# Design review: an antibody Fv against a DUF3764 protein

The starting design is an antibody Fv that sits across helices and an adjoining loop of its target, a DUF3764 domain-containing protein.

Target: MLTHIVTFDLAVPYSQWLEGFDAHAAKRTEFGITTVFRGKAADADDKVCVILQAEPGVLERFMEASAEAMKDAGHKPETTQVKVYTA

Starting design: VH: DVQLQESGPSLVKPSQTLSLTCSVTGDSVTSGAWSWIRKFPGNRLEYMGYVADKGDNYYNPSLKSRISITRDTSKNQYYLDLNSVTTEDTATYYCANIAFQYWGQGTLVTVSA VL: DIVLTQSPATLSVTPGNSVSLSCRASQSVLIYLHWYQQKSHESPRLLIKAASTRESGIPSRFSGSGSGTDFTLSINSVETEDFGMYFCQQVYKPTVTFGGGTKLEIK

Backbone model:
């Protein structure tokens, strides 16, 4: 199990993105992805942090399968940064 | 404990469709994404793809015109269909979950006239 | 596709000695590399995930290291049960790929 800290910028309001993110909870669970945290920067409405746990490679496959949905939800894909941690 | 078991024919003729079943126990097929892998004579392993919810399938580009991976939630099973097989499709076929934590025993399929 | 090259193809060892197996990727896979053992007529057994994390139930004599393109599986004090095939696997790209294997055999 790896912990992924994922940050990215939005082209839409955070609340709009958040509705889309929460609506995909079943798909994340199917891939074996656990959401530990989702939120925005304290001083910006368009900077998101999510903390996700998954087995190695699973998040990458989920992101490939969900690429159009993330773009449609207002995710700016070129701004995505991922840092990976183990316990 | 999650367990996976392959089943299906051991012999298939060229040009036919190879059809295999993976039975899942200890977890629901709807609680995961599920893969097929094959091992050719000579120890070469090839990832074939996975099935998840509708529209979330992935197929190896080398196979995408011939492969279909589907699931049946009522039977807790998922399936491999490989069309238009040739002798080059002779291999041991494995089912596994998307994270590769659980593997079936494998089933040898020979494609021969 | 990312090509994984394993070396050596065959490694002969006397039980009690230590060995290292190499896996090299044609492009970076970060830490997304797994190691498997496969004995004759068995399914692959996951040993090491994400380059260095030992799977539950795997003996501590197995360890993995590396990142990017160069990875090593080390077996300290090889036991007779360790003989068989060893494969690396990258899970970084959606088209998952495997190495050609290293056969570990008794000297």
């Amino acid at each position: 199990m790896l912990t992924h800290i994922v940050t990215f910028d939005l082209a839409v309001p955070y609340s709009q993105w958040l509705e889309g993110f929460d609506a995909h909870a079943a798909k994340r669970t199917e891939f074996g992805i656990t959401t530990v945290f989702r939120g925005k920067a304290a001083d910006a409405d368009d900077k998101v942090c999510v903390i996700l746990q998954a087995e190695p490679g699973v998040l990458e496959r989920f992101m490939e399968a969900s690429a159009e949905a993330m773009k449609d939800a207002g995710h700016k894909p070129e701004t995505t940064q991922v840092k990976v941690y183990t316990a | 404990d999650v367990q996976l078991q392959e089943s299906g024919p051991s012999l298939v003729k060229p040009s036919q469709t190879l059809s295999l079943t993976c039975s899942v126990t200890g977890d629901s097929v709807t609680s995961g994404a599920w893969s097929w892998i094959r091992k050719f004579p000579g120890n070469r392993l090839e990832y074939m793809g996975y099935v998840a919810d509708k529209g979330d399938n992935y197929y190896n580009p080398s196979l995408k015109s011939r492969i279909s991976i589907t699931r049946d939630t009522s039977k807790n099973q998922y399936y491999l269909d490989l069309n238009s097989v040739t002798t080059e499709d002779t291999a041991t076929y494995y089912c596994a979950n998307i994270a590769f934590q659980y593997w079936g025993q494998g089933t040898l399929v020979t494609v021969s006239a | 596709d990312i090509v994984l090259t394993q070396s050596p193809a065959t490694l002969s060892v006397t039980p009690g000695n230590s060995v290292s197996l190499s896996c090299r990727a044609s492009q970076s896979v970060l830490i997304y590399l797994h190691w498997y053992q496969q004995k004759s007529h068995e399914s692959p057994r996951l040993l090491i995930k994400a380059a260095s994390t030992r799977e539950s139930g795997i003996p501590s004599r197995f360890s993995g290291s590396g990142s990017g393109t160069d990875f090593t599986l080390s077996i300290n004090s090889v036991e007779t049960e360790d003989f068989g095939m060893y494969f690396c696997q990258q899970v970084y790209k959606p088209t998952v790929t495997f190495g050609g294997g290293t056969k570990l055999e008794i000297k």

All structures and outcomes here are computed predictions, untested by experiment. Binder residues carry H: (heavy) or L: (light) and are numbered sequentially along each chain; target residues have no prefix.

The heavy chain surrounds F31 with H:Y50, H:A52 and H:I98, while H:D56 and H:R71 form salt bridges with K27 and E30. The light chain covers P56, pairs L:K49 with E55, and reaches E60 and E64.

## 1. H:30, H:52 and L:32

The swaps are T to V at H:30, A to Y at H:52 and Y to F at L:32. H:T30 grazes E30, H:A52 rests on F31, and L:Y32 contacts L2 and P56 and hydrogen-bonds to E60.

With these swaps, the binder is predicted to bind far less tightly. No reliable pose emerges. Crowding at F31 and loss of the hydroxyl bond to E60 are both possible causes. The starting design remains the running best.

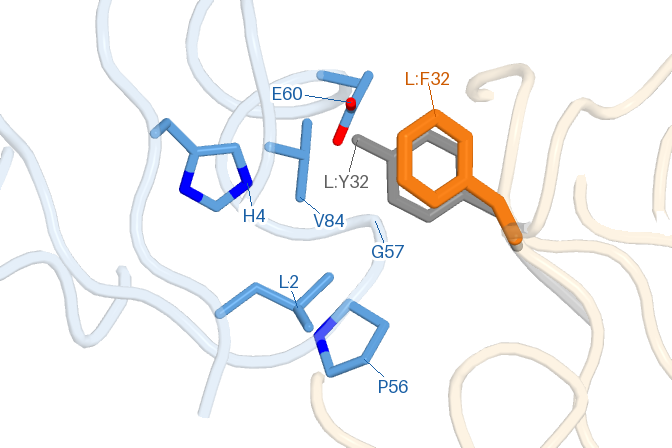
Y to F at L:32, overlaid near L2, P56 and E60, with the old side chain gray, the new one orange and target residues blue. Dashes in these pictures mark polar contacts in a single prediction; the text follows the consensus of the predictions, so the two can differ.

## 2. H:52, H:53, H:54 and L:94

This variant combines A to D at H:52, D to S at H:53, K to S at H:54 and P to E at L:94. H:A52 meets F31, H:D53 makes a backbone hydrogen bond with E30 despite their like charges, H:K54 has no steady partner, and L:P94 touches E64.

The prediction is a better binder, which becomes the running best. H:D52 pairs with K27, H:S53 adds a hydrogen bond to E30, and L:E94 pairs with R61 and makes a backbone bond with E64. The H:R71 salt bridge is lost. Serine plausibly suits E30 better than aspartate, though no swap can be credited alone.

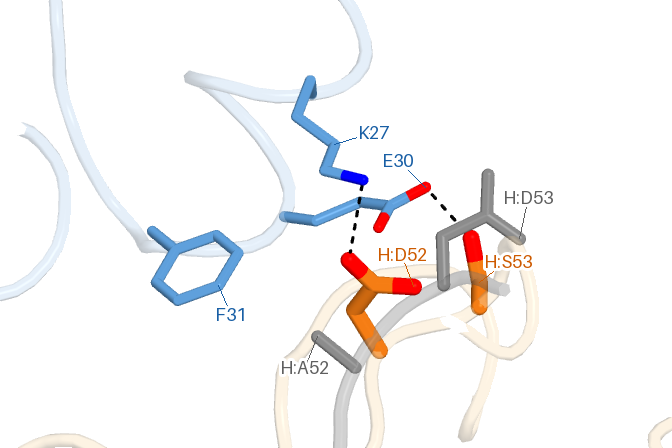
A to D at H:52 and D to S at H:53, with K27, E30 and F31.

## 3. L:92

The swap is Y to K at L:92, where tyrosine lies against E60.

Set against the running best, this variant is a stronger predicted binder and replaces it. Lysine only brushes G57, E60, R61 and E64, and L:Y32 loses its hydrogen bond to E60. The gain may come from positive charge near two glutamates, an attraction that needs no tight contact.

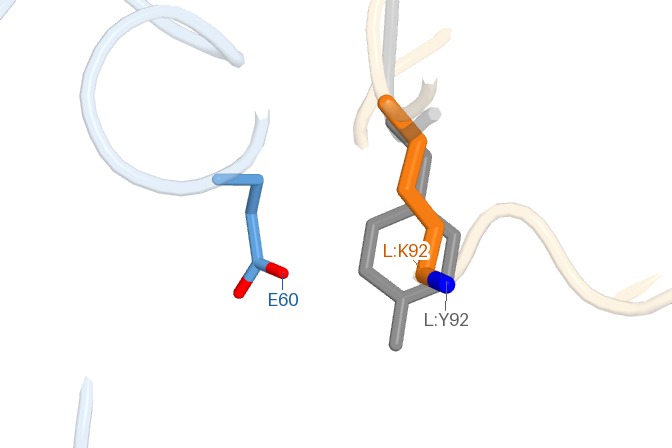
Y to K at L:92, beside E60.

## 4. H:52, H:53 and L:94

The swaps are D to V at H:52, S to A at H:53 and E to V at L:94. The outgoing residues bond with K27, E30 and E64, respectively.

Applied to the running best, they are predicted to disfavor binding strongly and are dropped. All three replacements touch the target without those bonds, and H:I98 loses its backbone bond with R61. New hydrogen bonds from H:S54 to K27 and E30 apparently cannot compensate.

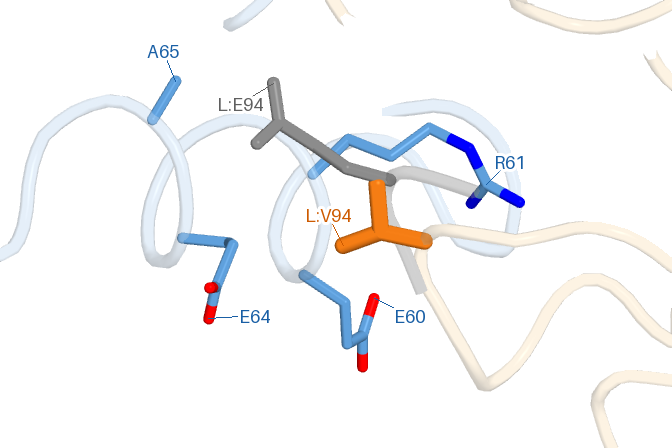
E to V at L:94, with E60, R61, E64 and A65.

## 5. L:93

Consider K to T at L:93, where lysine lightly touches R61 and E64.

Predicted affinity falls relative to the running best, so lysine stays. Threonine makes similarly faint contacts, while H:S53 loses its backbone bond with E30. Removing positive charge near E64 is a plausible cost.

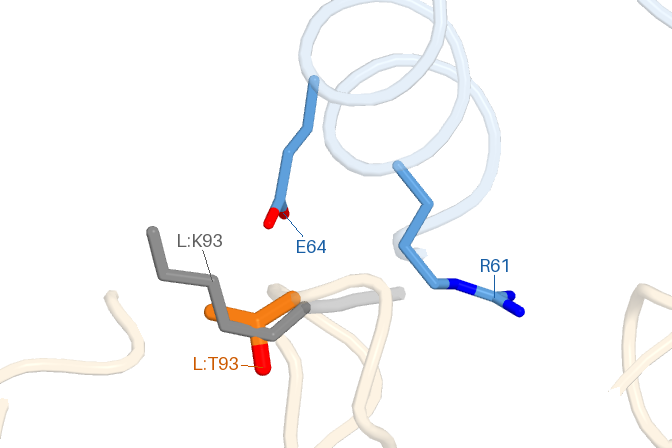
K to T at L:93, with R61 and E64.

## 6. H:52, H:58 and H:101

The swaps are D to A at H:52, Y to H at H:58 and Q to N at H:101. H:D52 touches F31 and pairs with K27 but lies near E30. H:Y58 has no steady contact, and H:Q101 meets E55.

With these swaps, the modelled binder holds more tightly and becomes the running best. H:A52 keeps the F31 contact, H:H58 stays unengaged, and H:N101 only grazes E55. H:R71 regains its salt bridge with E30. Relieving repulsion at E30 may outweigh losing the K27 pairing, although that swap is not isolated.

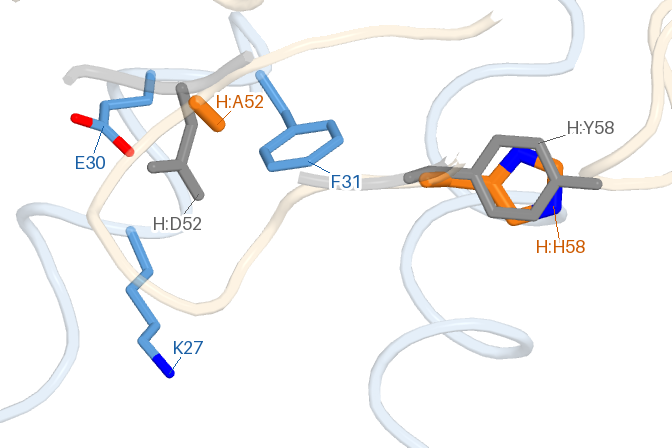
D to A at H:52 and Y to H at H:58, with K27, E30 and F31.

## 7. H:99

The swap is A to M at H:99, where alanine rests against E55.

This is probably a worse binder, by prediction, and alanine stays. Methionine touches the same residue, so the contacts do not explain the decline.

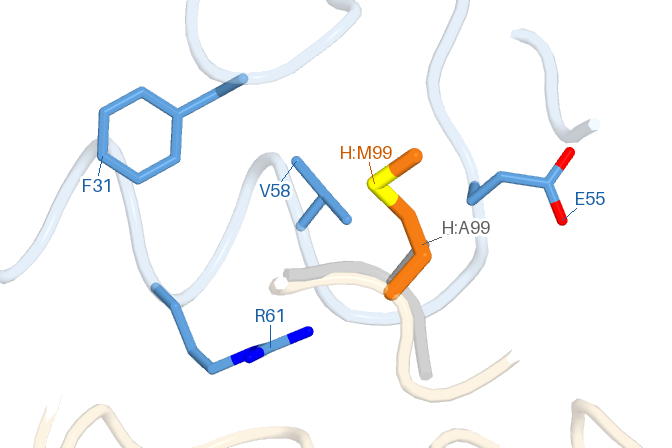
A to M at H:99, with F31, E55, V58 and R61.

## 8. H:98, H:100 and L:94

This variant combines I to V at H:98, F to V at H:100 and E to Q at L:94. H:I98 touches F31 and bonds with R61, H:F100 grazes R61, and L:E94 contacts E64 and A65.

Set against the running best, it is a far weaker predicted binder and is discarded. H:V98 and L:Q94 preserve the backbone bonds, but H:V100 loses touch with the target and a salt bridge between L:K93 and E64 disappears. Smaller side chains may support CDR-H3 less well; the contacts only partly explain so large a drop.

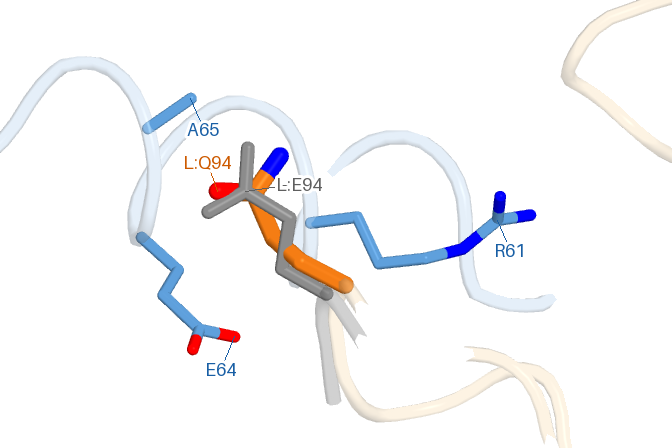
E to Q at L:94, with R61, E64 and A65.

## 9. H:56

The swap is D to Y at H:56, where aspartate pairs with K27 close to the like-charged E30.

Applied to the running best, it is predicted to be about neutral and is not adopted. Tyrosine lies against K27, F31 and A65 and hydrogen-bonds to S66. These gains may simply balance the lost salt bridge.

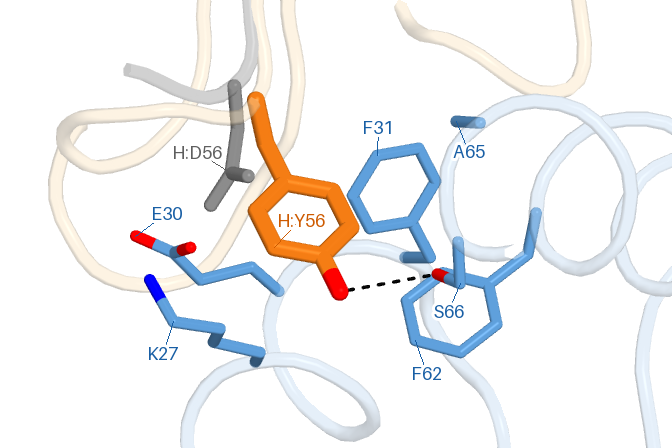
D to Y at H:56, with K27, F31, A65 and S66.

## 10. H:98

Consider I to P at H:98, where isoleucine touches F31 and makes a backbone hydrogen bond with R61.

Predicted affinity falls sharply, and the swap is rejected. The binder has no dependable placement. Proline restricts the backbone and lacks an amide hydrogen, so it may disrupt the loop shape that serves both contacts.

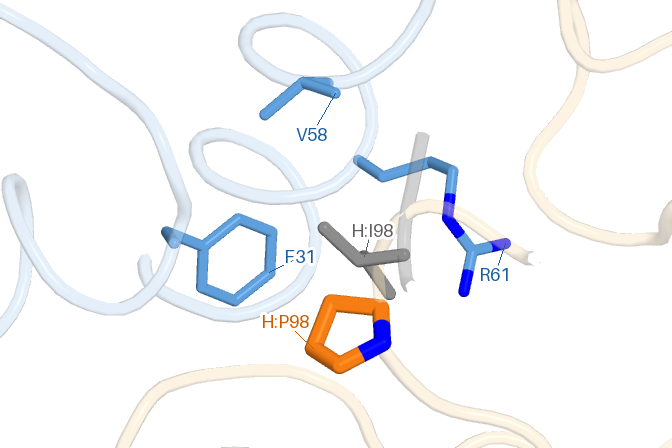
I to P at H:98, with F31, V58 and R61.

## 11. H:53, L:31 and L:94

The swaps are S to D at H:53, I to F at L:31 and E to P at L:94. H:S53 hydrogen-bonds to E30, L:I31 grazes target L2, and L:E94 touches A65 and makes a backbone bond with E64.

With these swaps, the binder is expected to hold far less tightly, and none is kept. L:F31 reaches L2 and V84, but H:D53 faces E30 without bonding and L:P94 loses the bond with E64. The H:R71 salt bridge also goes. Repulsion and lost bonds probably outweigh the added packing.

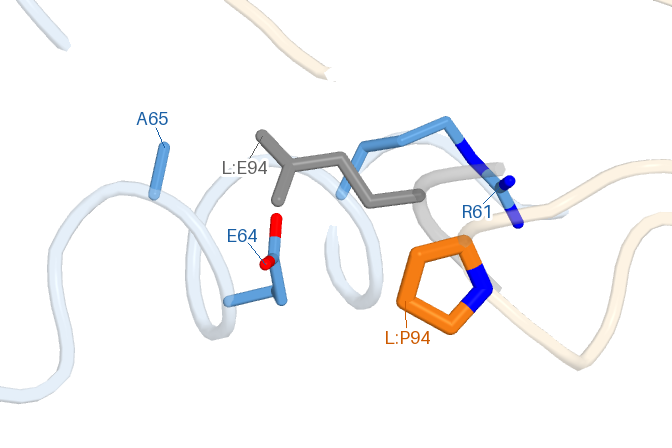
E to P at L:94, with R61, E64 and A65.

## 12. H:98

The swap is I to Y at H:98, where isoleucine contacts F31 and R61.

The prediction is a better binder, which becomes the running best. Tyrosine keeps the backbone bond with R61, spreads across F31, V58 and R61, and hydrogen-bonds to the backbone of F62. At E30, H:S54 gains bonds while H:S53 and H:R71 each lose one. The ring likely fills this site more fully, with its hydroxyl adding a polar anchor.

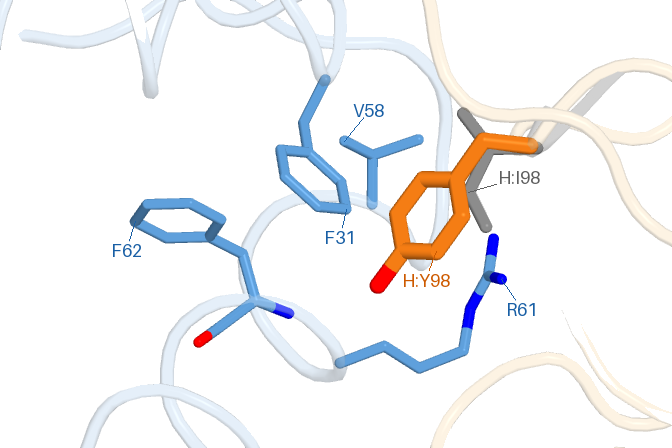
I to Y at H:98, with F31, V58, R61 and F62.

## 13. H:31, H:98 and L:32

This variant combines S to T at H:31, Y to Q at H:98 and Y to W at L:32. H:S31 brushes E30, H:Y98 engages F31, V58, R61 and F62, and L:Y32 covers P56, G57 and E60.

Set against the running best, it is a far weaker predicted binder and is dropped. The Fv sits differently, with H:T31 bonding to D45, H:Q98 touching P13, and L:W32 meeting Q16 and E19. Losing the H:Y98 anchor or enlarging L:32 could unsettle the original pose.

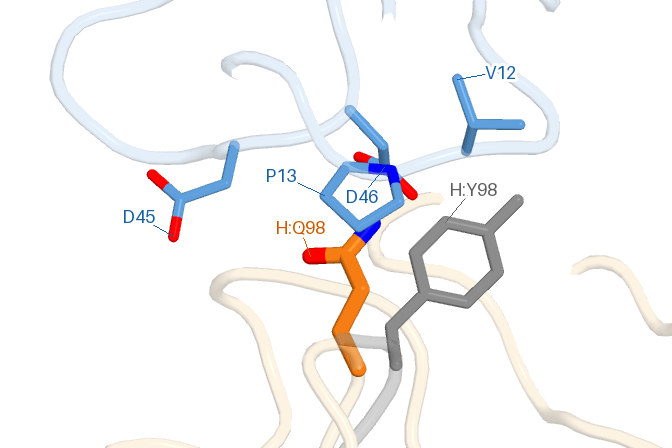
Y to Q at H:98, overlaid near V12, P13, D45 and D46.

## 14. H:50, L:49 and L:93

The swaps are Y to K at H:50, K to H at L:49 and K to Q at L:93. H:Y50 rests on F31, L:K49 pairs with E55, and L:K93 skims R61 and E64.

Applied to the running best, they are predicted to disfavor binding heavily and are discarded. The pose is uncertain. Removing an aromatic partner of F31 and two lysines near glutamates could all contribute.

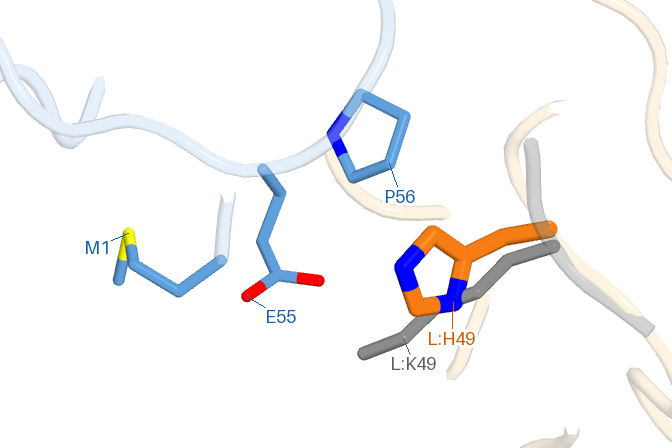
K to H at L:49, overlaid near M1, E55 and P56.

## 15. L:92

Consider K to E at L:92, where lysine lightly contacts E60, R61 and E64.

Computed affinity drops steeply, so lysine stays. No trustworthy pose is available, but repulsion from E60 and E64 would fit the predicted order here: lysine, then tyrosine, then glutamate.

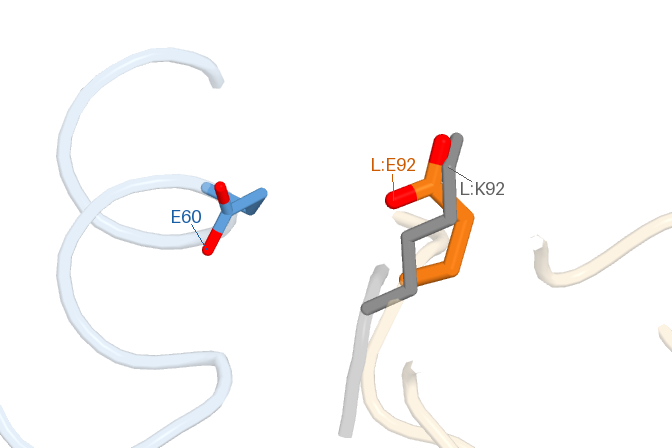
K to E at L:92, overlaid near E60.

## 16. H:32, L:32, L:92 and L:93

The swaps are G to R at H:32, Y to R at L:32, K to E at L:92 and K to D at L:93. H:G32 grazes E30, L:Y32 covers P56, G57 and E60, and both lysines skim R61 and E64.

With these swaps, the binder is predicted to hold far less tightly, and none is retained. It finds no convincing pose. Glutamate at L:92 could account for this alone, leaving the other effects unresolved.

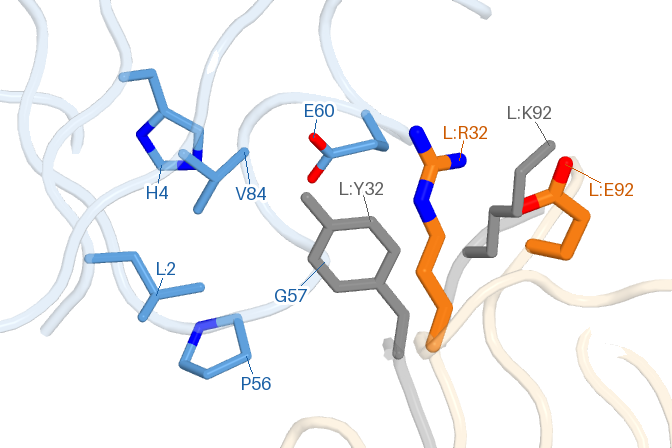
Y to R at L:32 and K to E at L:92, overlaid near P56, G57 and E60.

## The resulting design

Variant 12 is the overall best, predicted to bind far better than the start, with a confidently modelled interface. It carries H:S53, H:S54, H:H58, H:Y98, H:N101, L:K92 and L:E94.

Final design: VH: DVQLQESGPSLVKPSQTLSLTCSVTGDSVTSGAWSWIRKFPGNRLEYMGYVASSGDNHYNPSLKSRISITRDTSKNQYYLDLNSVTTEDTATYYCANYAFNYWGQGTLVTVSA VL: DIVLTQSPATLSVTPGNSVSLSCRASQSVLIYLHWYQQKSHESPRLLIKAASTRESGIPSRFSGSGSGTDFTLSINSVETEDFGMYFCQQVKKETVTFGGGTKLEIK

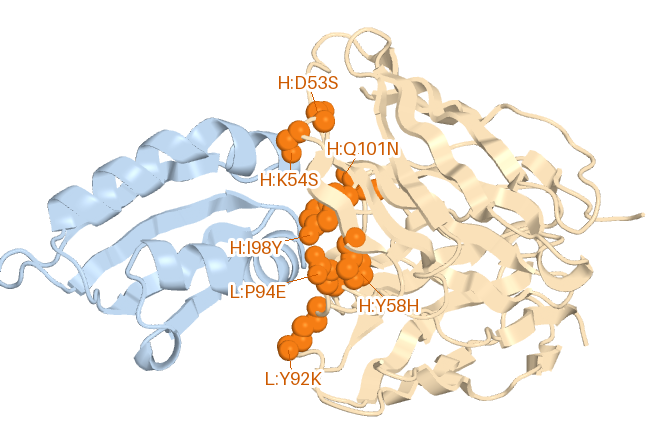
The whole complex, with the target pale blue, the binder pale orange and side chains that differ from the start as orange spheres.

## What this target wants

The predictions favor tyrosine at H:98, reaching F31, V58, R61 and F62, with H:Y50 and a small H:A52 also against F31. Around E30, they favor small hydrogen-bonding side chains at H:53 and H:54, though that evidence comes from combined swaps. H:56 accepts aspartate or tyrosine.

On the light chain, they favor lysines at L:92 and L:93, near E60 and E64. L:Y32 over P56, L:K49 against E55 and L:E94 with its backbone bond to E64 also look worth preserving, although none is tested alone.

They weigh against proline at H:98, methionine at H:99 and glutamate at L:92, and less certainly against acids at H:52 and H:53 beside E30.